Mutating an antibody against a Clostridium ATPase

A phenylalanine on the face of a helix, with aliphatic and charged side chains around it, marked this site on a Clostridium ATPase. The binder was an antibody Fv. All structures and binding outcomes here came from computation, and none was measured.

Target sequence: MKVIKRDGEVENFEISKIKVSIMKASDDIDEPLNKGDISSIGDIVEEFIKKNYRDSIKSSEIHDIVVNILEKNAFKNIAKAYDRTYDKAIR

Starting binder: VH: EVQLVESGGGLVQPGGSLRLSCAASGFTFSSYEMHWVRQAPGKGLEWVAYINLSNGNIYYADSVKGRFTISADTSKNTAYLQMNSLRAEDTAVYYCARFDMGLGNIIYALDYWGQGTLVTVSS VL: DIQMTQSPSSLSASVGDRVTITCRASQSVSVFLAWYQQKPGKAPKLLIYSASNLQSGVPSRFSGSRSGTDFTLTISSLQPEDFATYYCQQDFSARPTFGQGTKVEIK

Predicted complex (target, then binder):
């Protein structure tokens, strides 16, 4: 599984990078996730991506998936914080 | 066995009120979203509202916002749609449906639907 | 709101035909798209979720695909029980929206 970045660079898909980004967003708003929560969300994200994408996924789609999963699983404030980090990166 | 049964439809005058119920069974109600979708006679499907029972989020279509209120009673496994200030264009069959976004096998779709209840708004 | 445009609005086909229905989103919805079948007087039934995943109990002649914001439902060999109206719905935004529907009629 490859990740296609906004600049066209290609990286390997690594769920650990997504987990770090989620954890950072939770820390930035003083709502830290416990180890069980980050593991559970990470597993959901990884399974969803692997089920729906075969060879590659754009980083913008990973972002959208993570925001949706966080919102649907009762982490609304962390989803907003994660979404703001993405907005900063593009503008 | 997942079941959804709507009730509370009927004939009502413009400006009137009606409350729809959606009785759910066969699944962990509090782990899902419950949606209302309506279909005017001879027309397509129109999403109306949903409530996410795991996080409490509520959203409405612009056409009903301010007039309709979605709610749920998890102790009764029942979702509700309170409809106020009804208009002729609210005439439709109203379906309730379950949105599966649970852990494990995430579907992200309306996987079970009730049979619908008819609401007629007419003078 | 995200607009979902289905094409065609209706079609006539014979049993055994390959049928293709398209749905286009006005903006990206990622893979958050579902297909529903509805027969007259009945509730809609889920066919395809997350653009391409077949719901349990749905015959394998149904398939879904995605190319960017364009989504396709394909029936590889139309059967008599497949004459119905088909709807797409995006589940990406906070306010999910349906396409206008495609009616499949017997020729």
């Amino acid at each position: 599984m490859k990740v296609i970045k906004r600049d066209g660079e290609v990286e390997n898909f690594e769920i650990s990078k997504i987990k770090v980004s989620i954890m950072k967003a939770s820390d930035d708003i003083d709502e830290p996730l416990n180890k069980g929560d980050i593991s559970s969300i990470g597993d959901i994200v990884e399974e969803f991506i692997k089920k729906n994408y075969r060879d590659s996924i754009k980083s913008s789609e990973i972002h959208d998936i993570v925001v949706n999963i966080l919102e649907k699983n009762a982490f609304k404030n962390i989803a907003k914080a994660y979404d703001r980090t993405y907005d900063k990166a593009i503008r | 066995e997942v079941q959804l049964v709507e009730s509370g439809g009927g004939l009502v005058q413009p400006g009137g009120s009606l409350r729809l119920s959606c009785a759910a069974s066969g699944f962990t109600f509090s782990s899902y979203e419950m949606h209302w979708v309506r279909q005017a006679p001879g027309k397509g499907l129109e999403w109306v509202a949903y409530i996410n029972l795991s996080n409490g989020n509520i959203y409405y279509a612009d056409s009903v916002k301010g007039r309709f209120t979605i709610s749920a009673d998890t102790s009764k496994n029942t979702a509700y749609l309170q409809m106020n200030s009804l208009r002729a264009e609210d005439t439709a069959v109203y379906y309730c449906a379950r949105f599966d976004m649970g852990l494990g096998n995430i579907i992200y779709a309306l996987d079970y639907w009730g049979q619908g209840t008819l609401v007629t708004v007419s003078s | 709101d995200i607009q979902m445009t289905q094409s065609p609005s209706s079609l006539s086909a014979s049993v055994g035909d390959r049928v293709t229905i398209t749905c286009r989103a006005s903006q990206s919805v990622s893979v958050f798209l579902a297909w529903y079948q509805q027969k007259p007087g009945k509730a809609p039934k889920l066919l395809i979720y997350s653009a391409s995943n077949l719901q349990s109990g749905v015959p394998s002649r149904f398939s879904g695909s995605r190319s960017g914001t364009d989504f396709t439902l394909t029936i590889s060999s139309l059967q008599p029980e497949d004459f119905a109206t088909y709807y797409c719905q995006q589940d990406f935004s906070a306010r999910p929206t349906f396409g206008q529907g495609t009616k499949v009629e017997i020729k």

Heavy and light chain residues carry H: and L:, target residues have no prefix, and numbering is sequential along each chain. The phenylalanine, F48, initially lay against H:I106, H:Y108, L:V31 and L:F32. Nearby, H:E33 formed a salt bridge with K72. Each variant was built on the best design so far, called the parent.

The first variant combined L:F32→M and L:Y49→W. L:F32 had packed against F48, I65 and N68, while L:Y49 lay along K51 and hydrogen-bonded to it. Under these mutations, predicted affinity moved downward. No reliable complex emerged, and either the lost ring or the lost hydroxyl could have mattered.

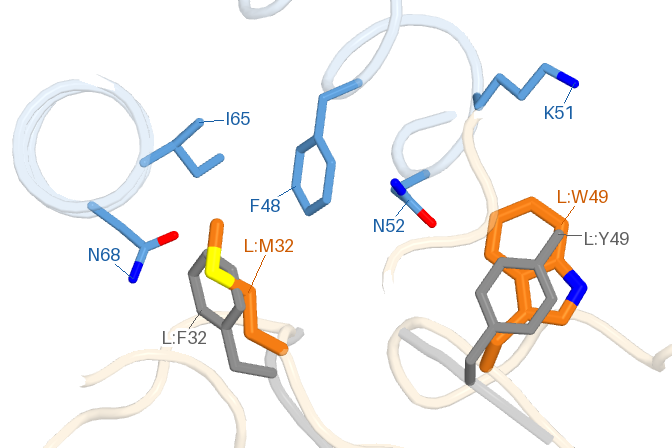
L:F32→M and L:Y49→W near F48, K51, I65 and N68, with old side chains gray, new ones orange and target residues blue. The close-ups each come from a single predicted structure, whose polar contacts are dashed; the discussion ignores those that don't recur across predictions.

H:I106→L altered a CDR-H3 residue resting on I44 and F48. Against the parent, it was predicted to make a better binder, and it was kept. Leucine packed on E47 instead, and the H:N105 backbone gained a hydrogen bond to K51. Moving the side-chain branch outward probably let the loop settle differently.

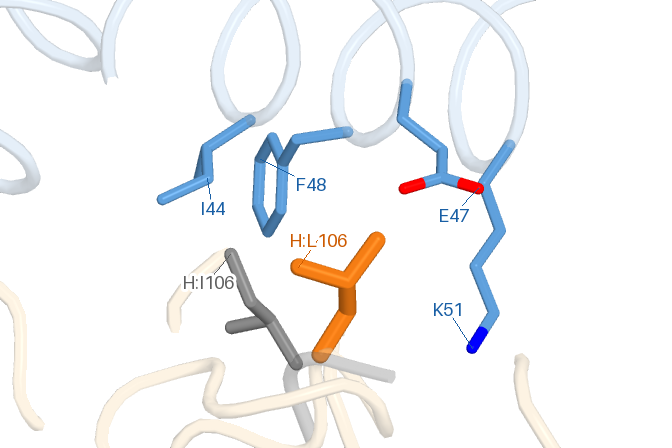
H:I106→L with I44, E47, F48 and K51.

Next came H:N52→Y, H:F99→Y, L:N53→Q and L:F92→H. H:N52 had grazed K72, H:F99 packed on it, L:N53 hydrogen-bonded to target N52, and L:F92 lay against D64. With these included, the binder was expected to underperform the parent badly. Its placement was uncertain, and no single mutation could be blamed.

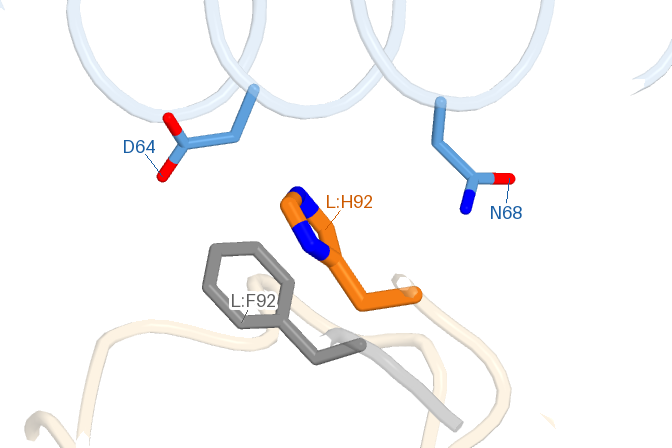
L:F92→H beside D64 and N68.

H:N52→D and L:Y49→E placed acids where the parent brushed K72 and held K51. Predicted affinity fell steeply. Despite the complementary charges, the model found no dependable binding mode.

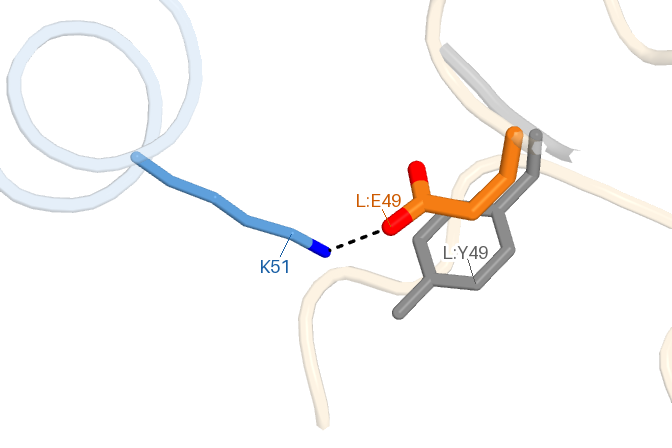
L:Y49→E beside K51.

H:Y50→K and H:L103→Q replaced a CDR-H2 tyrosine that grazed K72 and a CDR-H3 leucine that by now had no steady contact. The pair was predicted to give a better binder and was carried forward. Neither new residue held the target steadily; H:L106 picked up F48, but H:E33 lost K72. These contacts did not readily explain the gain.

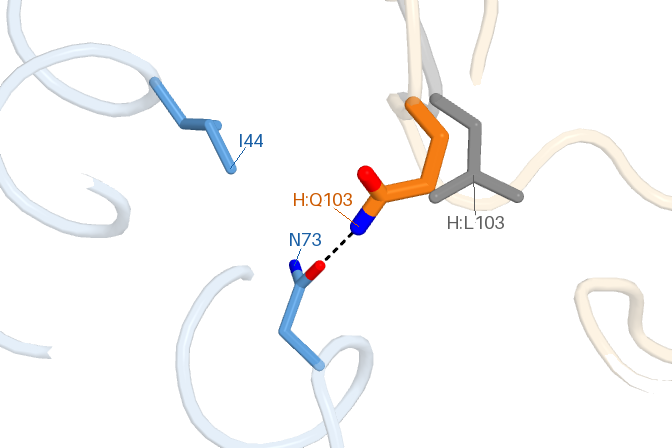
H:L103→Q with I44 and N73.

Another variant carried H:L106→G, L:S30→T, L:F32→R and L:S50→L. H:L106 and L:F32 had both packed on F48, while the serines lightly touched the site, L:S30 near Y53 and L:S50 near F48. It was expected to trail the parent by far. The antibody shifted to a different pose around P32, plausibly because two hydrophobic partners of F48 were gone.

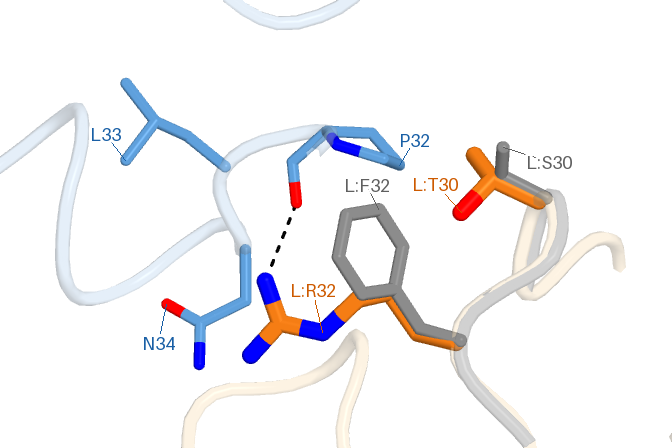
L:F32→R and L:S30→T near P32, L33 and N34, with the parent overlaid on the variant's pose.

H:M101→L, H:Y108→W, L:S30→R and L:D91→S came together. H:Y108 had packed on F48 and K72; the others made glancing contacts, H:M101 and L:D91 near K72 and L:S30 near E61. Computed affinity dropped sharply. No trustworthy pose remained, and crowding by the larger side chains was one possible cause.

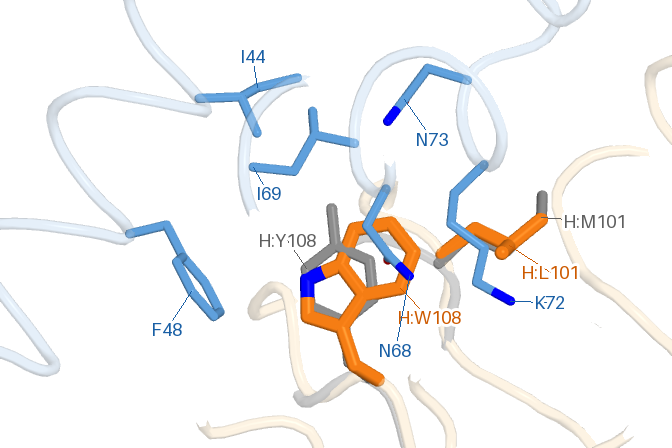
H:Y108→W and H:M101→L near F48, N68, I69 and K72, with the variant overlaid on the parent's pose.

H:N57→L, at a CDR-H2 residue skimming K76, was paired with L:Y49→E, at the framework tyrosine holding K51. The prediction was a poorer binder. Leucine reached A74 and glutamate formed a salt bridge with K51, but H:F99 lost K72 and H:L106 lost F48. The new contacts apparently did not repay the lost packing.

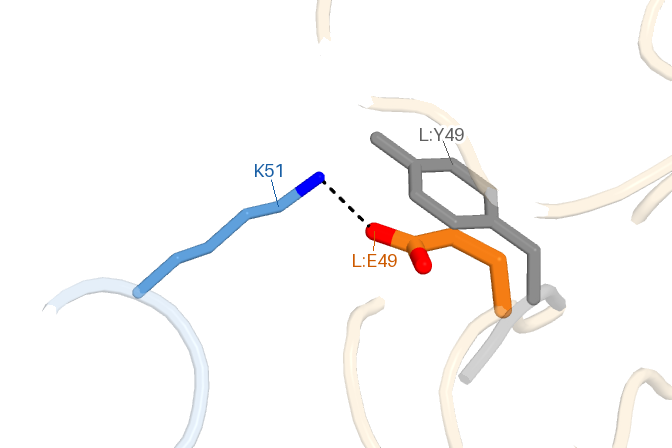
L:Y49→E with the side chain of K51.

H:N57→L was then tested alone, again replacing the light touch on K76. This variant was expected to underperform the parent. Leucine packed on K76, so added contact was no guarantee of improvement; this edge of the site may suit a polar residue.

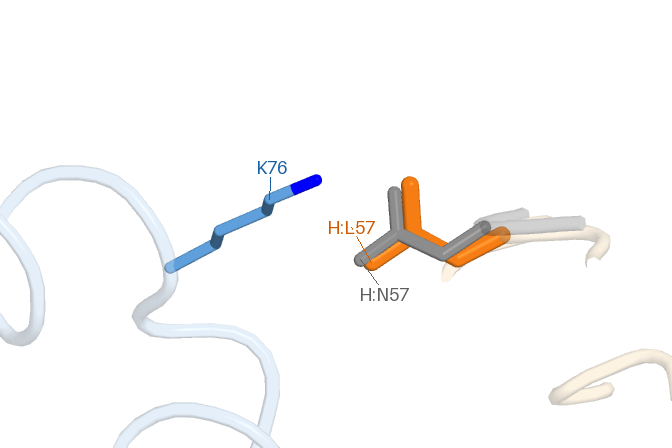
H:N57→L beside K76.

H:K50→Y restored tyrosine where lysine had no steady contact, while L:Y49→E again replaced the ring on K51. Predicted affinity declined. H:Y50 hydrogen-bonded to K72, H:E33 regained its salt bridge and L:E49 paired with K51, though H:Y108 lost K72. Perhaps a ring along the hydrocarbon stem of K51 was worth more than a charge at its tip.

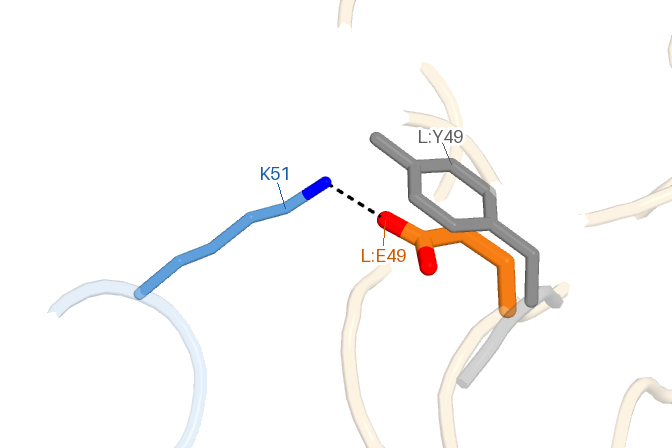
L:Y49→E and target K51.

H:N52→H, H:Q103→L, H:L106→D and L:D91→S followed. Of the old residues, only H:L106 had packed firmly, on E47 and F48. Relative to the parent, the modelled binder was far poorer. It could not be placed reliably, and an aspartate facing an acid and an aromatic ring was a likely contributor.

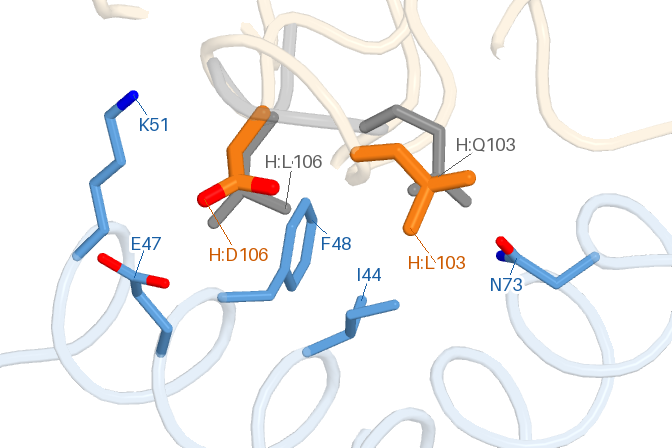
H:L106→D and H:Q103→L near I44, E47, F48 and K51.

L:F32→M by itself probed the CDR-L1 ring lying against F48, I65 and N68. The variant was expected to bind less well than the parent. Methionine kept F48 and N68 but lost I65, while L:V31 gained target N52. A flexible chain probably filled this space less completely than a flat ring.

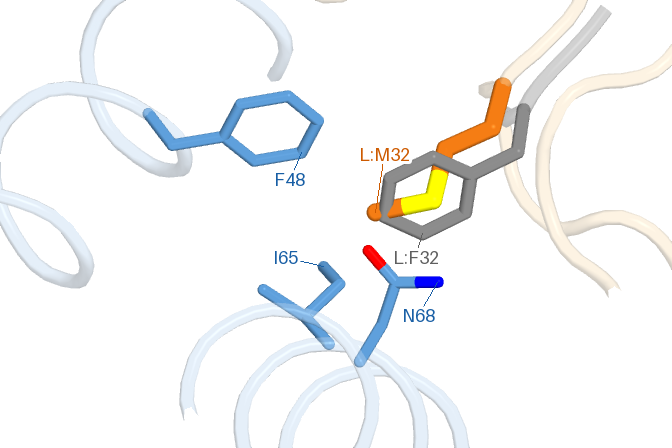
L:F32→M with F48, I65 and N68.

H:Q103→T, L:S30→I, L:Y49→Q and L:S50→I changed a glutamine without steady contact, two lightly touching serines and the tyrosine on K51. Predicted affinity moved far downward. No convincing complex formed; bulk at the serines or loss of the ring might have been responsible.

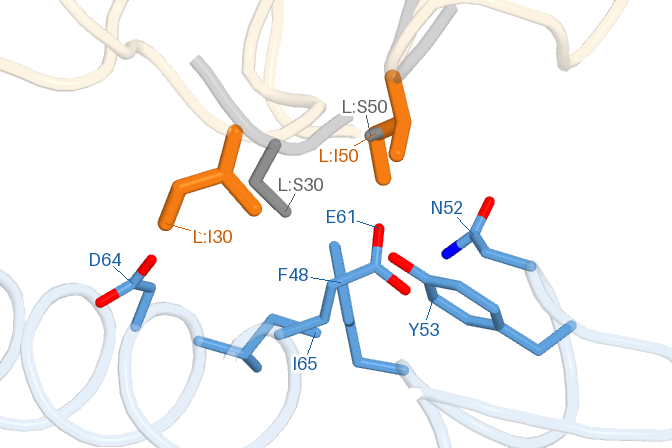
L:S30→I and L:S50→I near F48, N52, Y53 and E61.

H:K50→Y, H:G102→V, L:S50→G and L:D91→S were combined. Neither heavy chain residue had held the target, whereas L:S50 grazed F48 and target N52, and L:D91 grazed N68 and K72. The set was predicted to make a far better binder and became the parent. H:Y50 hydrogen-bonded to K72, H:N55 bonded to its backbone, and H:E33 recovered the salt bridge, although H:Y108 let go of that lysine. H:Q103 now packed on I44, while H:V102 had no steady contact. Smaller light chain residues may have eased the approach, but the credit belonged to the group.

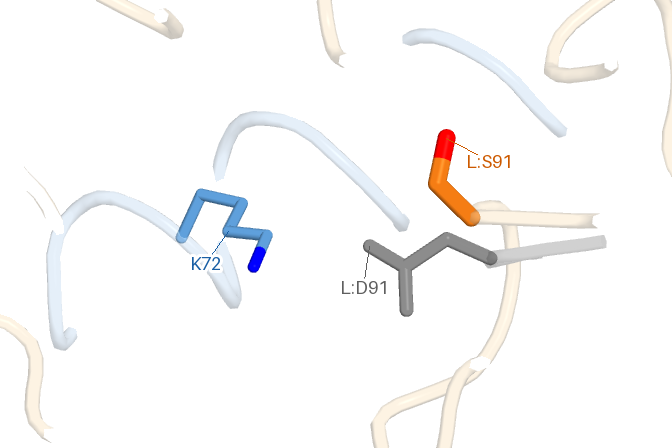
L:D91→S near K72.

H:Y108→R replaced a CDR-H3 ring packed on F48. With arginine there, the binder was expected to fall far short of the parent. The pose became unreliable, probably because a charged group was a poor substitute against the phenylalanine, especially with K72 close by.

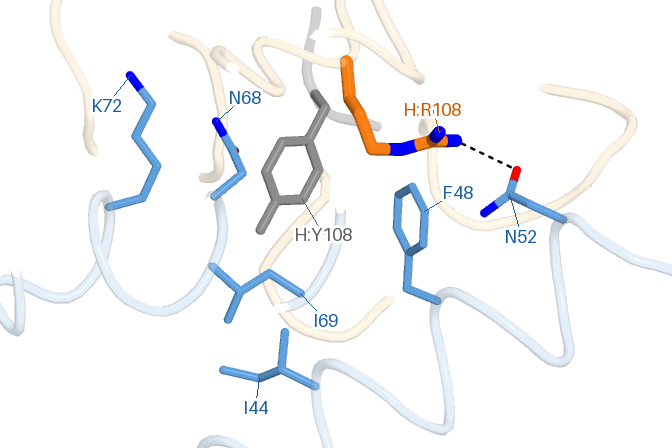
H:Y108→R among I44, F48, I69 and K72.

H:F99→W and L:N53→S altered the ring against K72 and the CDR-L2 amide bonded to target N52. Computed affinity fell a long way. With no credible pose, it was unclear whether tryptophan was too large, serine too short, or both.

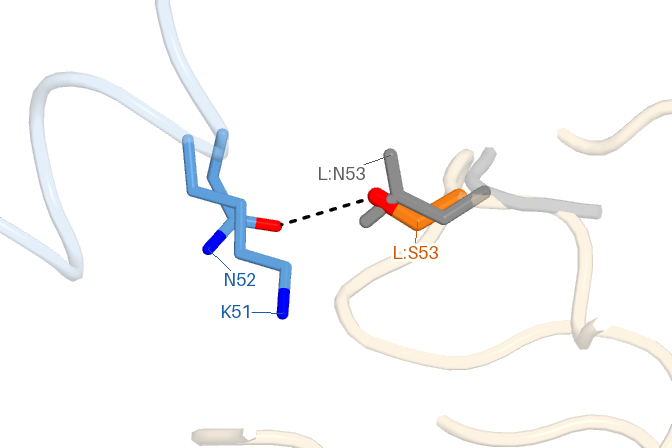
L:N53→S near K51 and N52.

H:N105→H changed a residue that held K51 through its backbone. Predicted binding was essentially unchanged, and the parent stayed. The backbone bond survived, as it needed no particular side chain, and a new hydrogen bond from H:Y59 to K76 brought no evident benefit.

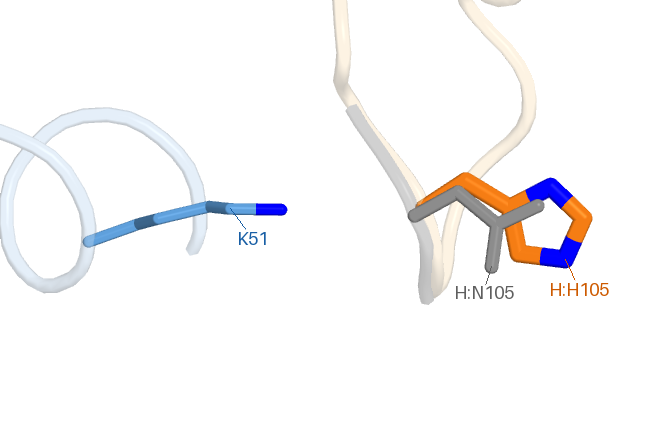
H:N105→H beside K51.

H:E33→D, H:Q103→Y, H:Y108→I and L:F32→L altered the salt bridge to K72, the contact with I44 and two rings on F48. This variant was expected to underperform the parent greatly. It moved to another surface, with H:Y103 among V3, K5 and E11 and H:D33 paired with R91. Weakening several anchors together probably cost it the original site.

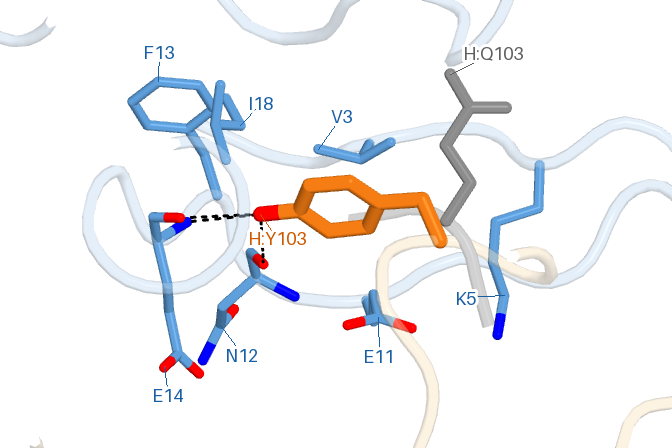
H:Q103→Y near V3, K5, E11 and I18, with the parent overlaid on the variant's pose.

The best design overall carried H:G102→V, H:L103→Q, H:I106→L, L:S50→G and L:D91→S, with H:Y50 restored. Its interface was modelled with confidence, and it was predicted to bind far better than the start.

Final binder: VH: EVQLVESGGGLVQPGGSLRLSCAASGFTFSSYEMHWVRQAPGKGLEWVAYINLSNGNIYYADSVKGRFTISADTSKNTAYLQMNSLRAEDTAVYYCARFDMVQGNLIYALDYWGQGTLVTVSS VL: DIQMTQSPSSLSASVGDRVTITCRASQSVSVFLAWYQQKPGKAPKLLIYGASNLQSGVPSRFSGSRSGTDFTLTISSLQPEDFATYYCQQSFSARPTFGQGTKVEIK

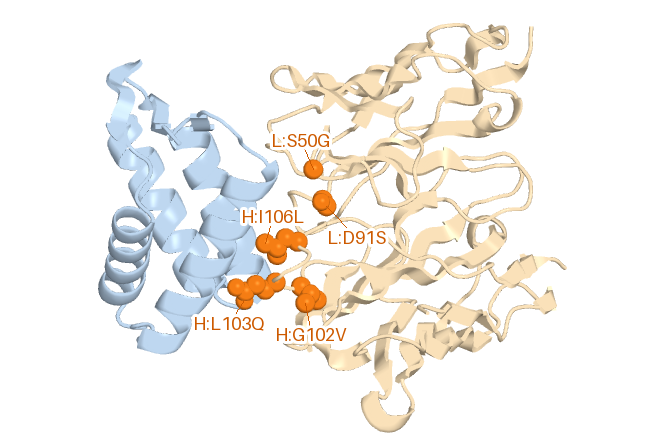
The final complex, with the target pale blue, the binder pale orange and side chains differing from the start as orange spheres.

The predictions favored a hydrophobic surround for F48, with aromatic rings at L:32 and H:108 and leucine at H:106. In the best model, K72 was held by an acid at H:33, a hydroxyl at H:50, a ring at H:99 and amides at H:52 and H:55 bonding to its backbone. K51 took tyrosine packing from L:49 and a backbone bond from H:105, where histidine also served. L:N53 bonded to target N52, L:R66 paired with E61, and L:F92 lay on D64. Small residues at L:50 and L:91 were favored only as part of a group.

The predictions argued against charges facing F48, methionine at L:32 and leucine at H:57. Every variant that replaced L:Y49 also fared worse, even with a salt bridge to K51, although that position was never changed alone.